An isoleucine on one of the target's strands meets the binder in two ways, pairing its backbone with a binder strand while its side chain rests against a binder helix. The target is a DUF3226 domain-containing protein from Gammaproteobacteria, and its partner is a 94-residue minibinder. All structures and binding outcomes here are computed predictions, and none comes from an experiment.

Target sequence: MFLIIDADESFSDTERSIISTLNELNISSPSSHNEIAMNGSTKISFFIMPGKNKNGAIEDLIIAHACKKEVFRHIDDLFNKIKEQESIITSLDPDYAYPNNEKKAKVQVYLSCNKESDSRIGISMKNKTIDTDDDCFSEIKEFISKI

Starting binder: GVADIVAKFAAKRYDPDNPIVYIAFIYKKDGKHYLAVYEYNVDTGKAKKLSVEEVEVKDIDDILIILRDVMDDYDNFIVLPVDEEDVLDFEKSV

Co-folded model of the target and the binder:
């Protein structure tokens, strides 16, 4: 049994909560994130996104990679400009609303900014828009390899 | 069972203004892999199946594709790699 859960606001609170919940269910828990415990013949492990001692979700993992690329700085500038101009934009386009999840929106724009103009993550891995050899993916790749 | 695991972990992500938690199962059936997504209501203990899709799982990059697609579509979710038997037991329990 493998479990993937977002840290959101606190990695440590999420880790403690997972361990506590597994113990309440009488399931042998790993002592920490990305470790294996055995429950009979069944492997028990959990991964807290985006990684050890980090808060957030999968967007934070992708941004840790993407922010190394020059094109991502320009995407940041675009979103900052839209945010600065939001009241003007809304006055002209009253149905406009700024993204509720800014990080998700930035990731979607980043994934589209490639030669193929294709935001699917499989295409992004083939064209190195997401290079899974980047060290920021090493924790999640280790976890997946244990499944 | 898996329904008890879902109930406990979904309760940890409970928002009284929005009792919905999304549950994603990755499982194998007849030599193929599937992604099943459920809308789980913490208040009622009931689930609604939203989708079942065949997915390719040959390597680590395929799992990253699945995780990104699930996390892109849903903001409050839990992902569980499970057996088909666990999915069937979950569906009976919810």
């Amino acid at each position: 049994m493998f479990l993937i859960i977002d840290a959101d606001e606190s990695f440590s609170d999420t880790e403690r909560s997972i361990i506590s919940t597994l113990n309440e269910l009488n399931i042998s828990s790993p002592s920490s994130h990305n470790e294996i415990a055995m429950n009979g013949s069944t492997k028990i492990s959990f991964f807290i996104m985006p990684g050890k001692n980090k808060n957030g979700a999968i967007e934070d993992l992708i941004i840790a990679h993407a922010c190394k690329k020059e094109v991502f700085r320009h995407i940041d500038d675009l979103f900052n400009k839209i945010k600065e101009q939001e009241s003007i934009i809304t006055s002209l386009d009253p149905d406009y609303a700024y993204p509720n999840n800014e990080k998700k929106a930035k990731v979607q724009v980043y994934l589209s900014c490639n030669k193929e103009s294709d935001s699917r993550i499989g295409i992004s891995m083939k064209n190195k828009t997401i290079d899974t050899d980047d060290d920021c993916f090493s924790e999640i790749k280790e976890f997946i390899s244990k499944i | 069972g898996v329904a008890d695991i879902v109930a406990k972990f979904a309760a940890k992500r409970y928002d009284p203004d929005n009792p919905i938690v999304y549950i994603a199962f990755i499982y194998k059936k007849d030599g193929k892999h599937y992604l099943a997504v459920y809308e789980y209501n913490v208040d009622t203990g009931k689930a609604k199946k939203l989708s079942v899709e065949e997915v390719e799982v040959k390597d680590i990059d395929d799992i990253l594709i699945i995780l990104r697609d699930v996390m892109d579509d849903y903001d409050n979710f839990i992902v569980l790699p499970v057996d088909e038997e666990d999915v069937l037991d979950f569906e009976k329990s919810v």

The binder's first helix lies along target I18, T21 and L25, its second helix covers target I121, M125 and I144, and its fourth strand pairs with that isoleucine, target I4. Each candidate is made from the running best, initially the starting binder.

What does D73T do in the binder's second helix, where the aspartate has no lasting contact with the target? The swap is predicted to be tolerated, with binding about the same. Threonine finds no steady partner either, which probably explains the indifference. The starting binder remains the running best.

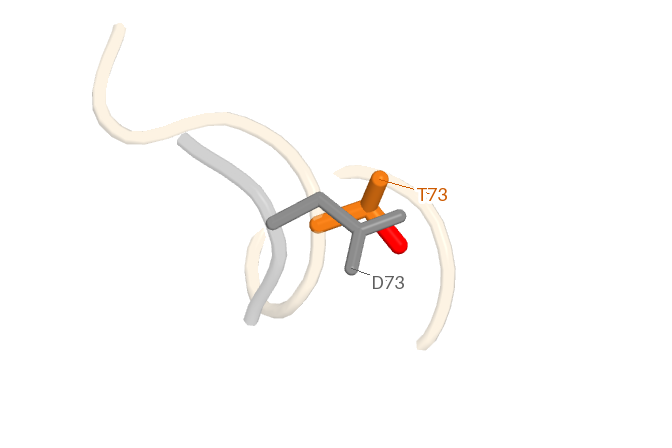
Binder swap D73T, with the old side chain gray and the new one orange; target residues, blue in close-ups, are too distant to appear here. In every panel, a dashed line is a polar contact in that particular model; the text counts only contacts that most of the models share.

Binder F77 sits in a loop and only grazes target D6. How does F77A fare? This candidate is expected to be a far stronger binder and becomes the running best. Alanine merely brushes target I4, but binder L67, I78 and V79 gain packing against target I140, I5 and I4, respectively. Removing the ring may let the neighboring strand settle more closely against the target.

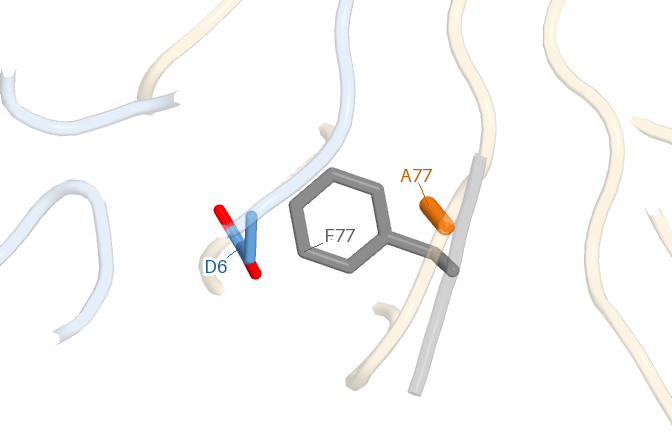
Binder swap F77A beside target D6.

Binder M71, in the second helix, nestles against target I4, M49 and I58. What follows from M71E? Predicted binding is about the same, and the swap is not kept. Glutamate holds no steady contact and the binder shifts, its first helix gaining contacts with target S17, T21 and L25 while losing salt bridges to target D8 and E24. The gains may offset the losses.

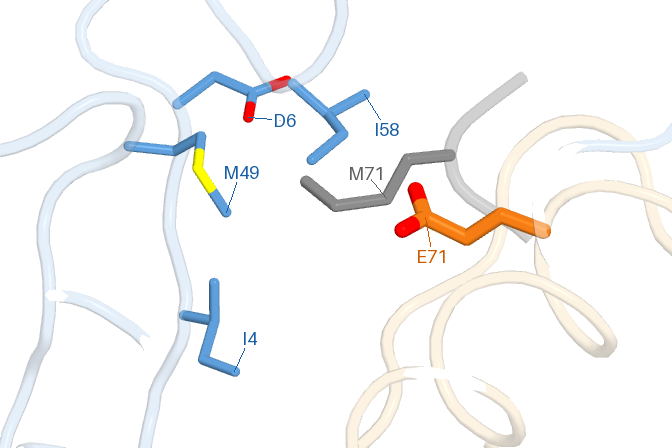
Binder swap M71E with target I4, D6, M49 and I58.

What about R13Y, which replaces a first-helix arginine that touches target I5 and forms a salt bridge with target D8? It is expected to hurt greatly, so arginine stays. Tyrosine still reaches target I5 but offers the aspartate no positive charge, suggesting that the charge pair is the valuable part.

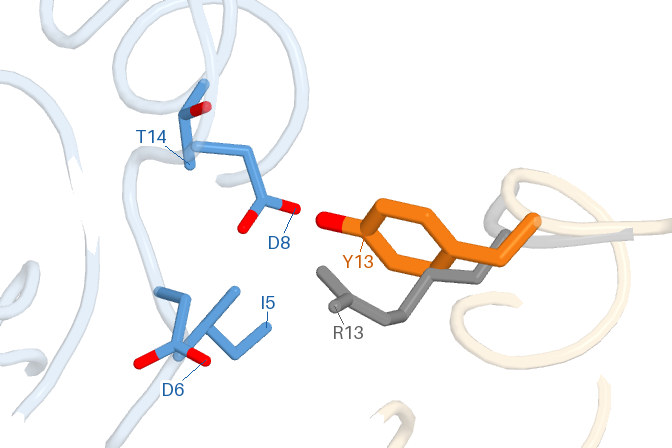
Binder swap R13Y with target I5, D6, D8 and T14.

In the binder's second helix, I60 leans on target K141, I144 and S145, and binder I63 also meets target I144. How does I60V/I63R compare? The candidate is predicted to bind more weakly and is set aside. Both new residues keep the same partners, so the contacts do not explain the loss. A charge beside the nonpolar target I144 may be costly, though this pair alone cannot separate the two swaps.

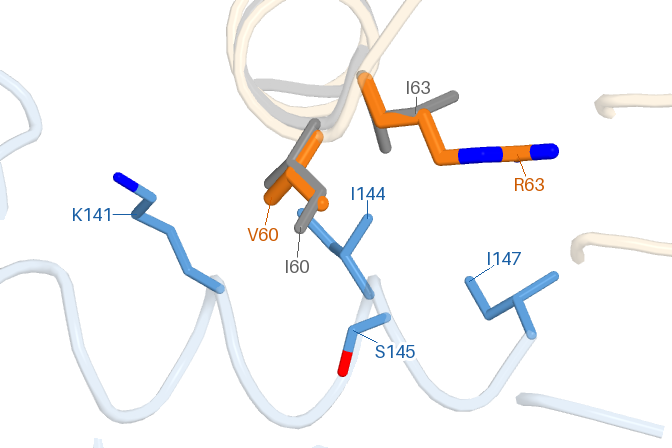
Binder swaps I60V/I63R with target K141, I144, S145 and I147.

Binder K12 forms a salt bridge from the first helix to target E24. Does K12S change anything? Predicted binding holds roughly level, and lysine is retained. Serine only skims target S17 and T21, so this particular salt bridge seems to contribute little.

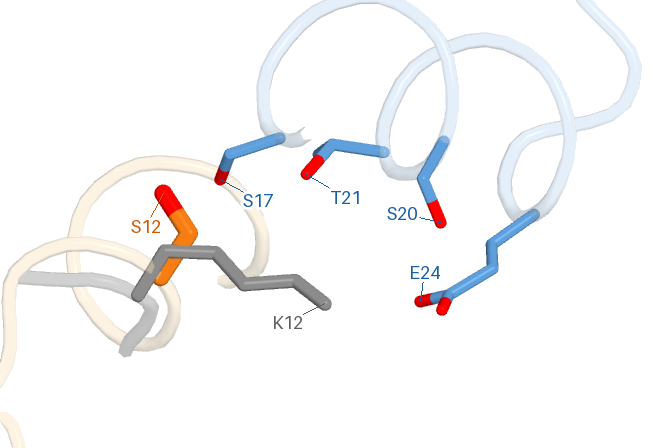
Binder swap K12S with target S17, S20, T21 and E24.

Binder D72, in the second helix, touches target K104 and shares a backbone hydrogen bond with it, while lying near the like charge of target E59. What comes of D72K? The swap is predicted to be severely damaging and is dropped. Lysine keeps the hydrogen bond and reaches target L111, but both binder helices lose some packing elsewhere. A positive charge near target K104 may cost more than relieving the repulsion from E59 saves.

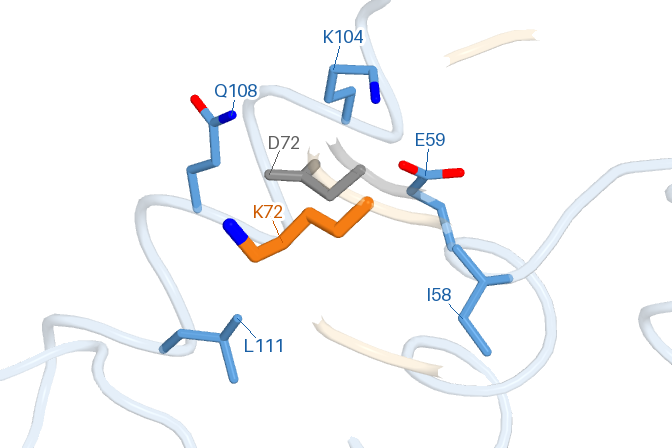
Binder swap D72K with target I58, E59, K104, Q108 and L111.

How does M71Y fare in place of the binder methionine that contacts target I4, M49 and I58? Predicted binding is weaker, so methionine stays. Tyrosine lies against target D6 and I58 and makes a backbone hydrogen bond to target K104, while binder L67 and R68 each lose some packing. Since glutamate is tolerated here, the likelier problem is a bulky ring disturbing its neighbors, rather than the absence of methionine.

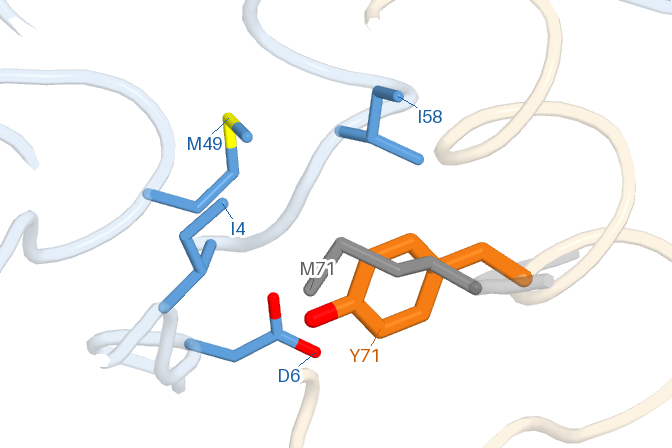
Binder swap M71Y with target I4, D6, M49 and I58.

In the second helix, binder D61 touches target M125, hydrogen bonds to target T132 and pairs with the charge of target K141, while binder L67 rests on target I4 and I140. What happens with D61P/L67K? This candidate is expected to be a far weaker binder and is discarded. No reliable bound arrangement emerges, so there are no new contacts to read. Proline could distort the helix and lysine could bury a charge among nonpolar groups; either or both may be responsible.

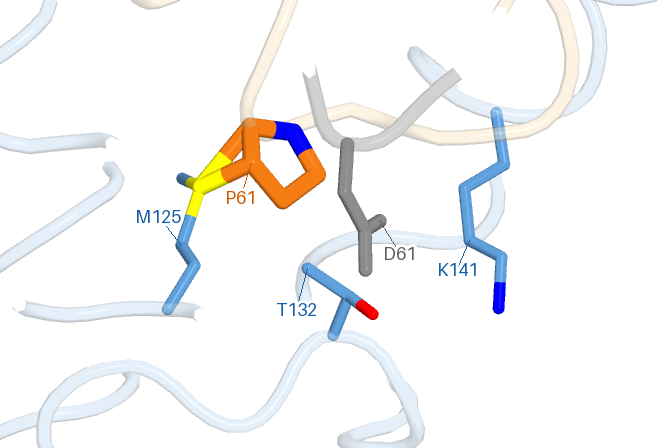
Binder swap D61P with target M125, T132 and K141.

Binder F9 reaches from the first helix to target L3, I5, I18, T21 and L22, and binder P81 in the fourth strand touches target F2 and I147. Where does F9L/P81Y lead? The pair is predicted to bind more tightly and becomes the running best. Leucine keeps target L3, I18 and T21, and the first helix gains packing nearby. Tyrosine touches target I147 and forms a backbone hydrogen bond with target F2. Proline lacks a backbone NH, so replacing it plausibly extends the strand pairing, but neither swap can be credited alone.

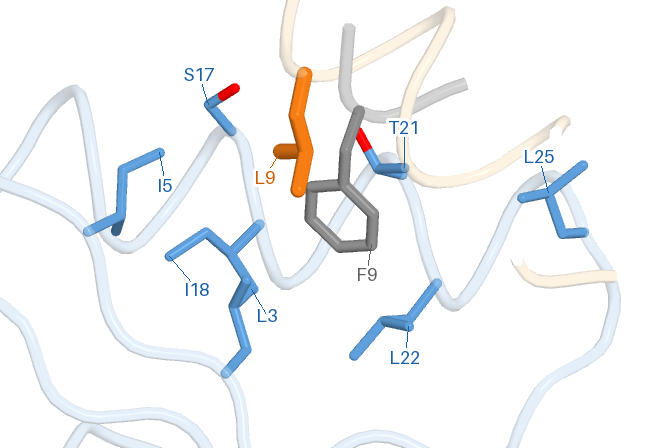
Binder swap F9L with target L3, I5, I18, T21, L22 and their neighbors.

Binder R68 lies against target I58 and I121 from the second helix. What is the effect of R68A? It is expected to help, and it is carried forward. Alanine contacts target I58 and M125, while binder D61 gains a salt bridge to target K141 amid other gains and losses along the helix. A small nonpolar side chain probably suits this greasy patch better than a long charged one.

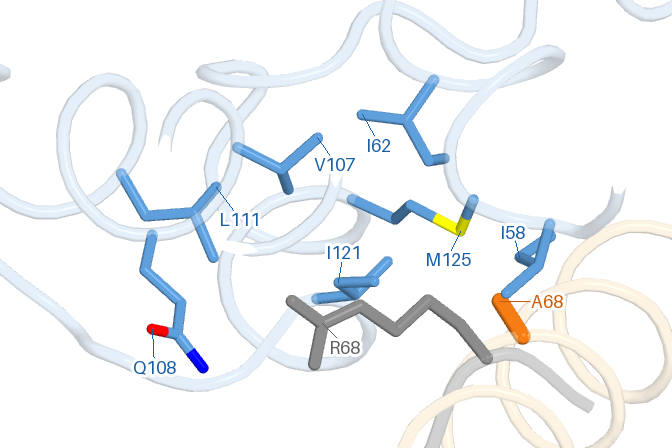
Binder swap R68A with target I58, I121, M125 and their neighbors.

Binder R13 still forms its salt bridge with target D8. How does R13K compare? It is predicted to be tolerated without clear gain, and arginine stays. Lysine preserves the bridge and touches target I5. Set beside the tyrosine result, this suggests that positive charge matters more than which residue supplies it.

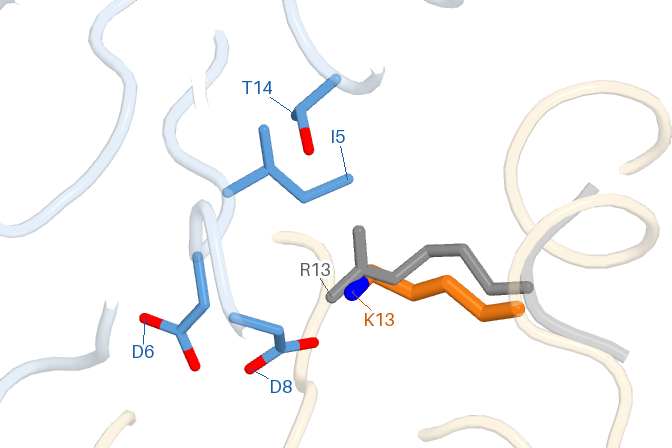
Binder swap R13K with target I5, D6, D8 and T14.

What does I60V do alone, shortening the binder side chain that meets target K141, I144 and S145? Predicted binding is essentially unchanged, as is the running best. Valine keeps all those partners. That points to I63R as the likely liability in the earlier pair, although the surrounding design has changed since then.

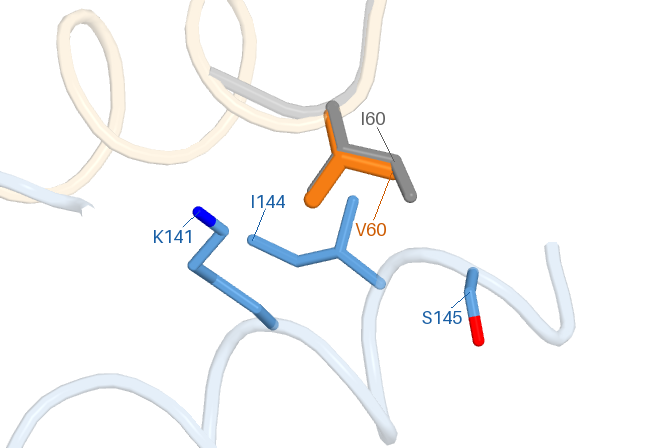
Binder swap I60V with target K141, I144 and S145.

Binder E53, in the third strand, has no steady target partner. Binder D72 now touches target I121, still near target E59 and still sharing a backbone hydrogen bond with target K104. What results from E53K/D72E? The pair is expected neither to help nor to hurt, and is not adopted. Lysine stays out of contact. Glutamate keeps the bond to target K104, adding a salt bridge with target R120 and a hydrogen bond to the backbone of target I121. These bring no evident gain, but the contrast with D72K fits a preference for negative charge here.

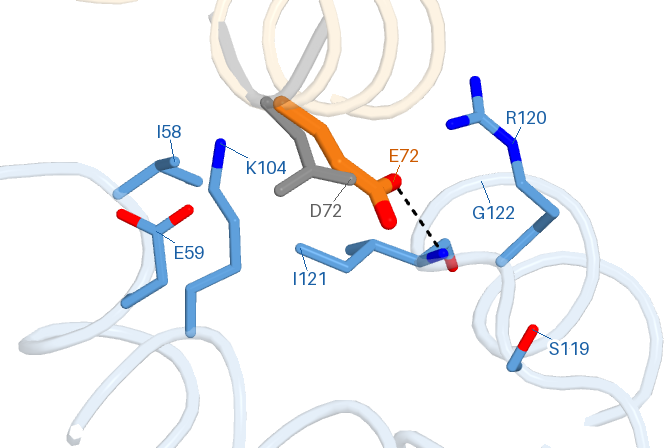
Binder swap D72E with target E59, K104, R120, I121 and their neighbors.

Binder Y81 pairs its backbone with target F2 and rests on target I147. What does Y81V do? The candidate is predicted to bind about as tightly, and tyrosine is kept. Valine maintains both interactions and also packs against target F2. The aromatic ring therefore seems dispensable, consistent with the backbone bond being the useful feature.

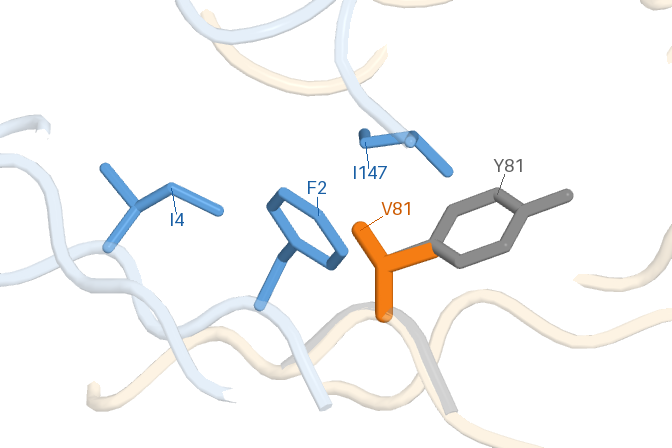
Binder swap Y81V with target F2, I4 and I147.

Binder K8, in the first helix, lies across target T21 and L25 and forms a salt bridge with target E24. How does K8R fare? Predicted binding is about the same, so lysine remains. Arginine reproduces those contacts, presumably because it too has a long chain with a positive tip.

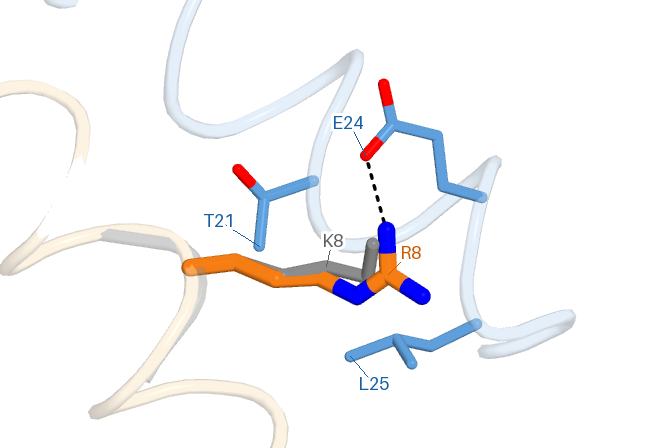
Binder swap K8R with target T21, E24 and L25.

The best design overall carries F9L/R68A/F77A/P81Y. It is predicted to bind far more tightly than the starting binder, and its interface is modelled with confidence.

Its sequence: GVADIVAKLAAKRYDPDNPIVYIAFIYKKDGKHYLAVYEYNVDTGKAKKLSVEEVEVKDIDDILIILADVMDDYDNAIVLYVDEEDVLDFEKSV

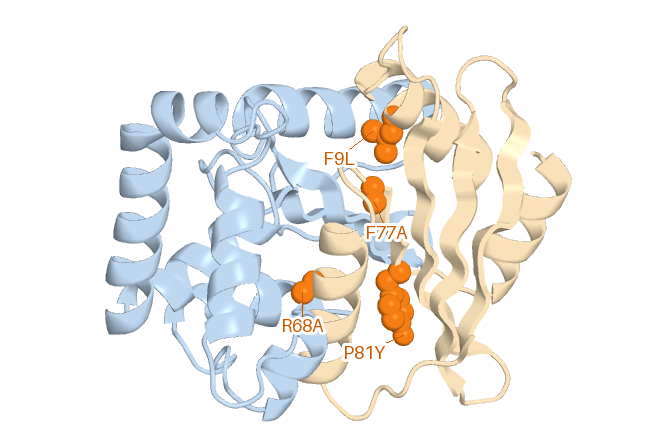
The whole final complex, with the target pale blue, the binder pale orange and the side chains that differ from the start shown as orange spheres.

Against this target, the predictions favor a paired strand supported by two helices with largely nonpolar contact faces. Binder positions 79 and 81 bond to the backbones of target I4 and F2, and tyrosine or valine serves equally at 81. The clearest individual gains come from alanine at binder 77, just before the strand, and at binder 68, facing target I58 and M125. In the modelled complex, hydrophobic side chains at binder 5 and 9 anchor the first helix, and those at 60, 63, 64, 65 and 67 seat the second.

Charge appears to matter selectively. The predictions favor arginine or lysine at binder 13, opposite target D8, and aspartate or glutamate at binder 72, near target K104 and R120, whereas binder 12 and 73 can lose their charges at little cost. They argue against an aromatic ring at binder 13, 71 or 77, a positive charge at 72 and probably at 63 and 68, and the combination of proline at 61 with lysine at 67.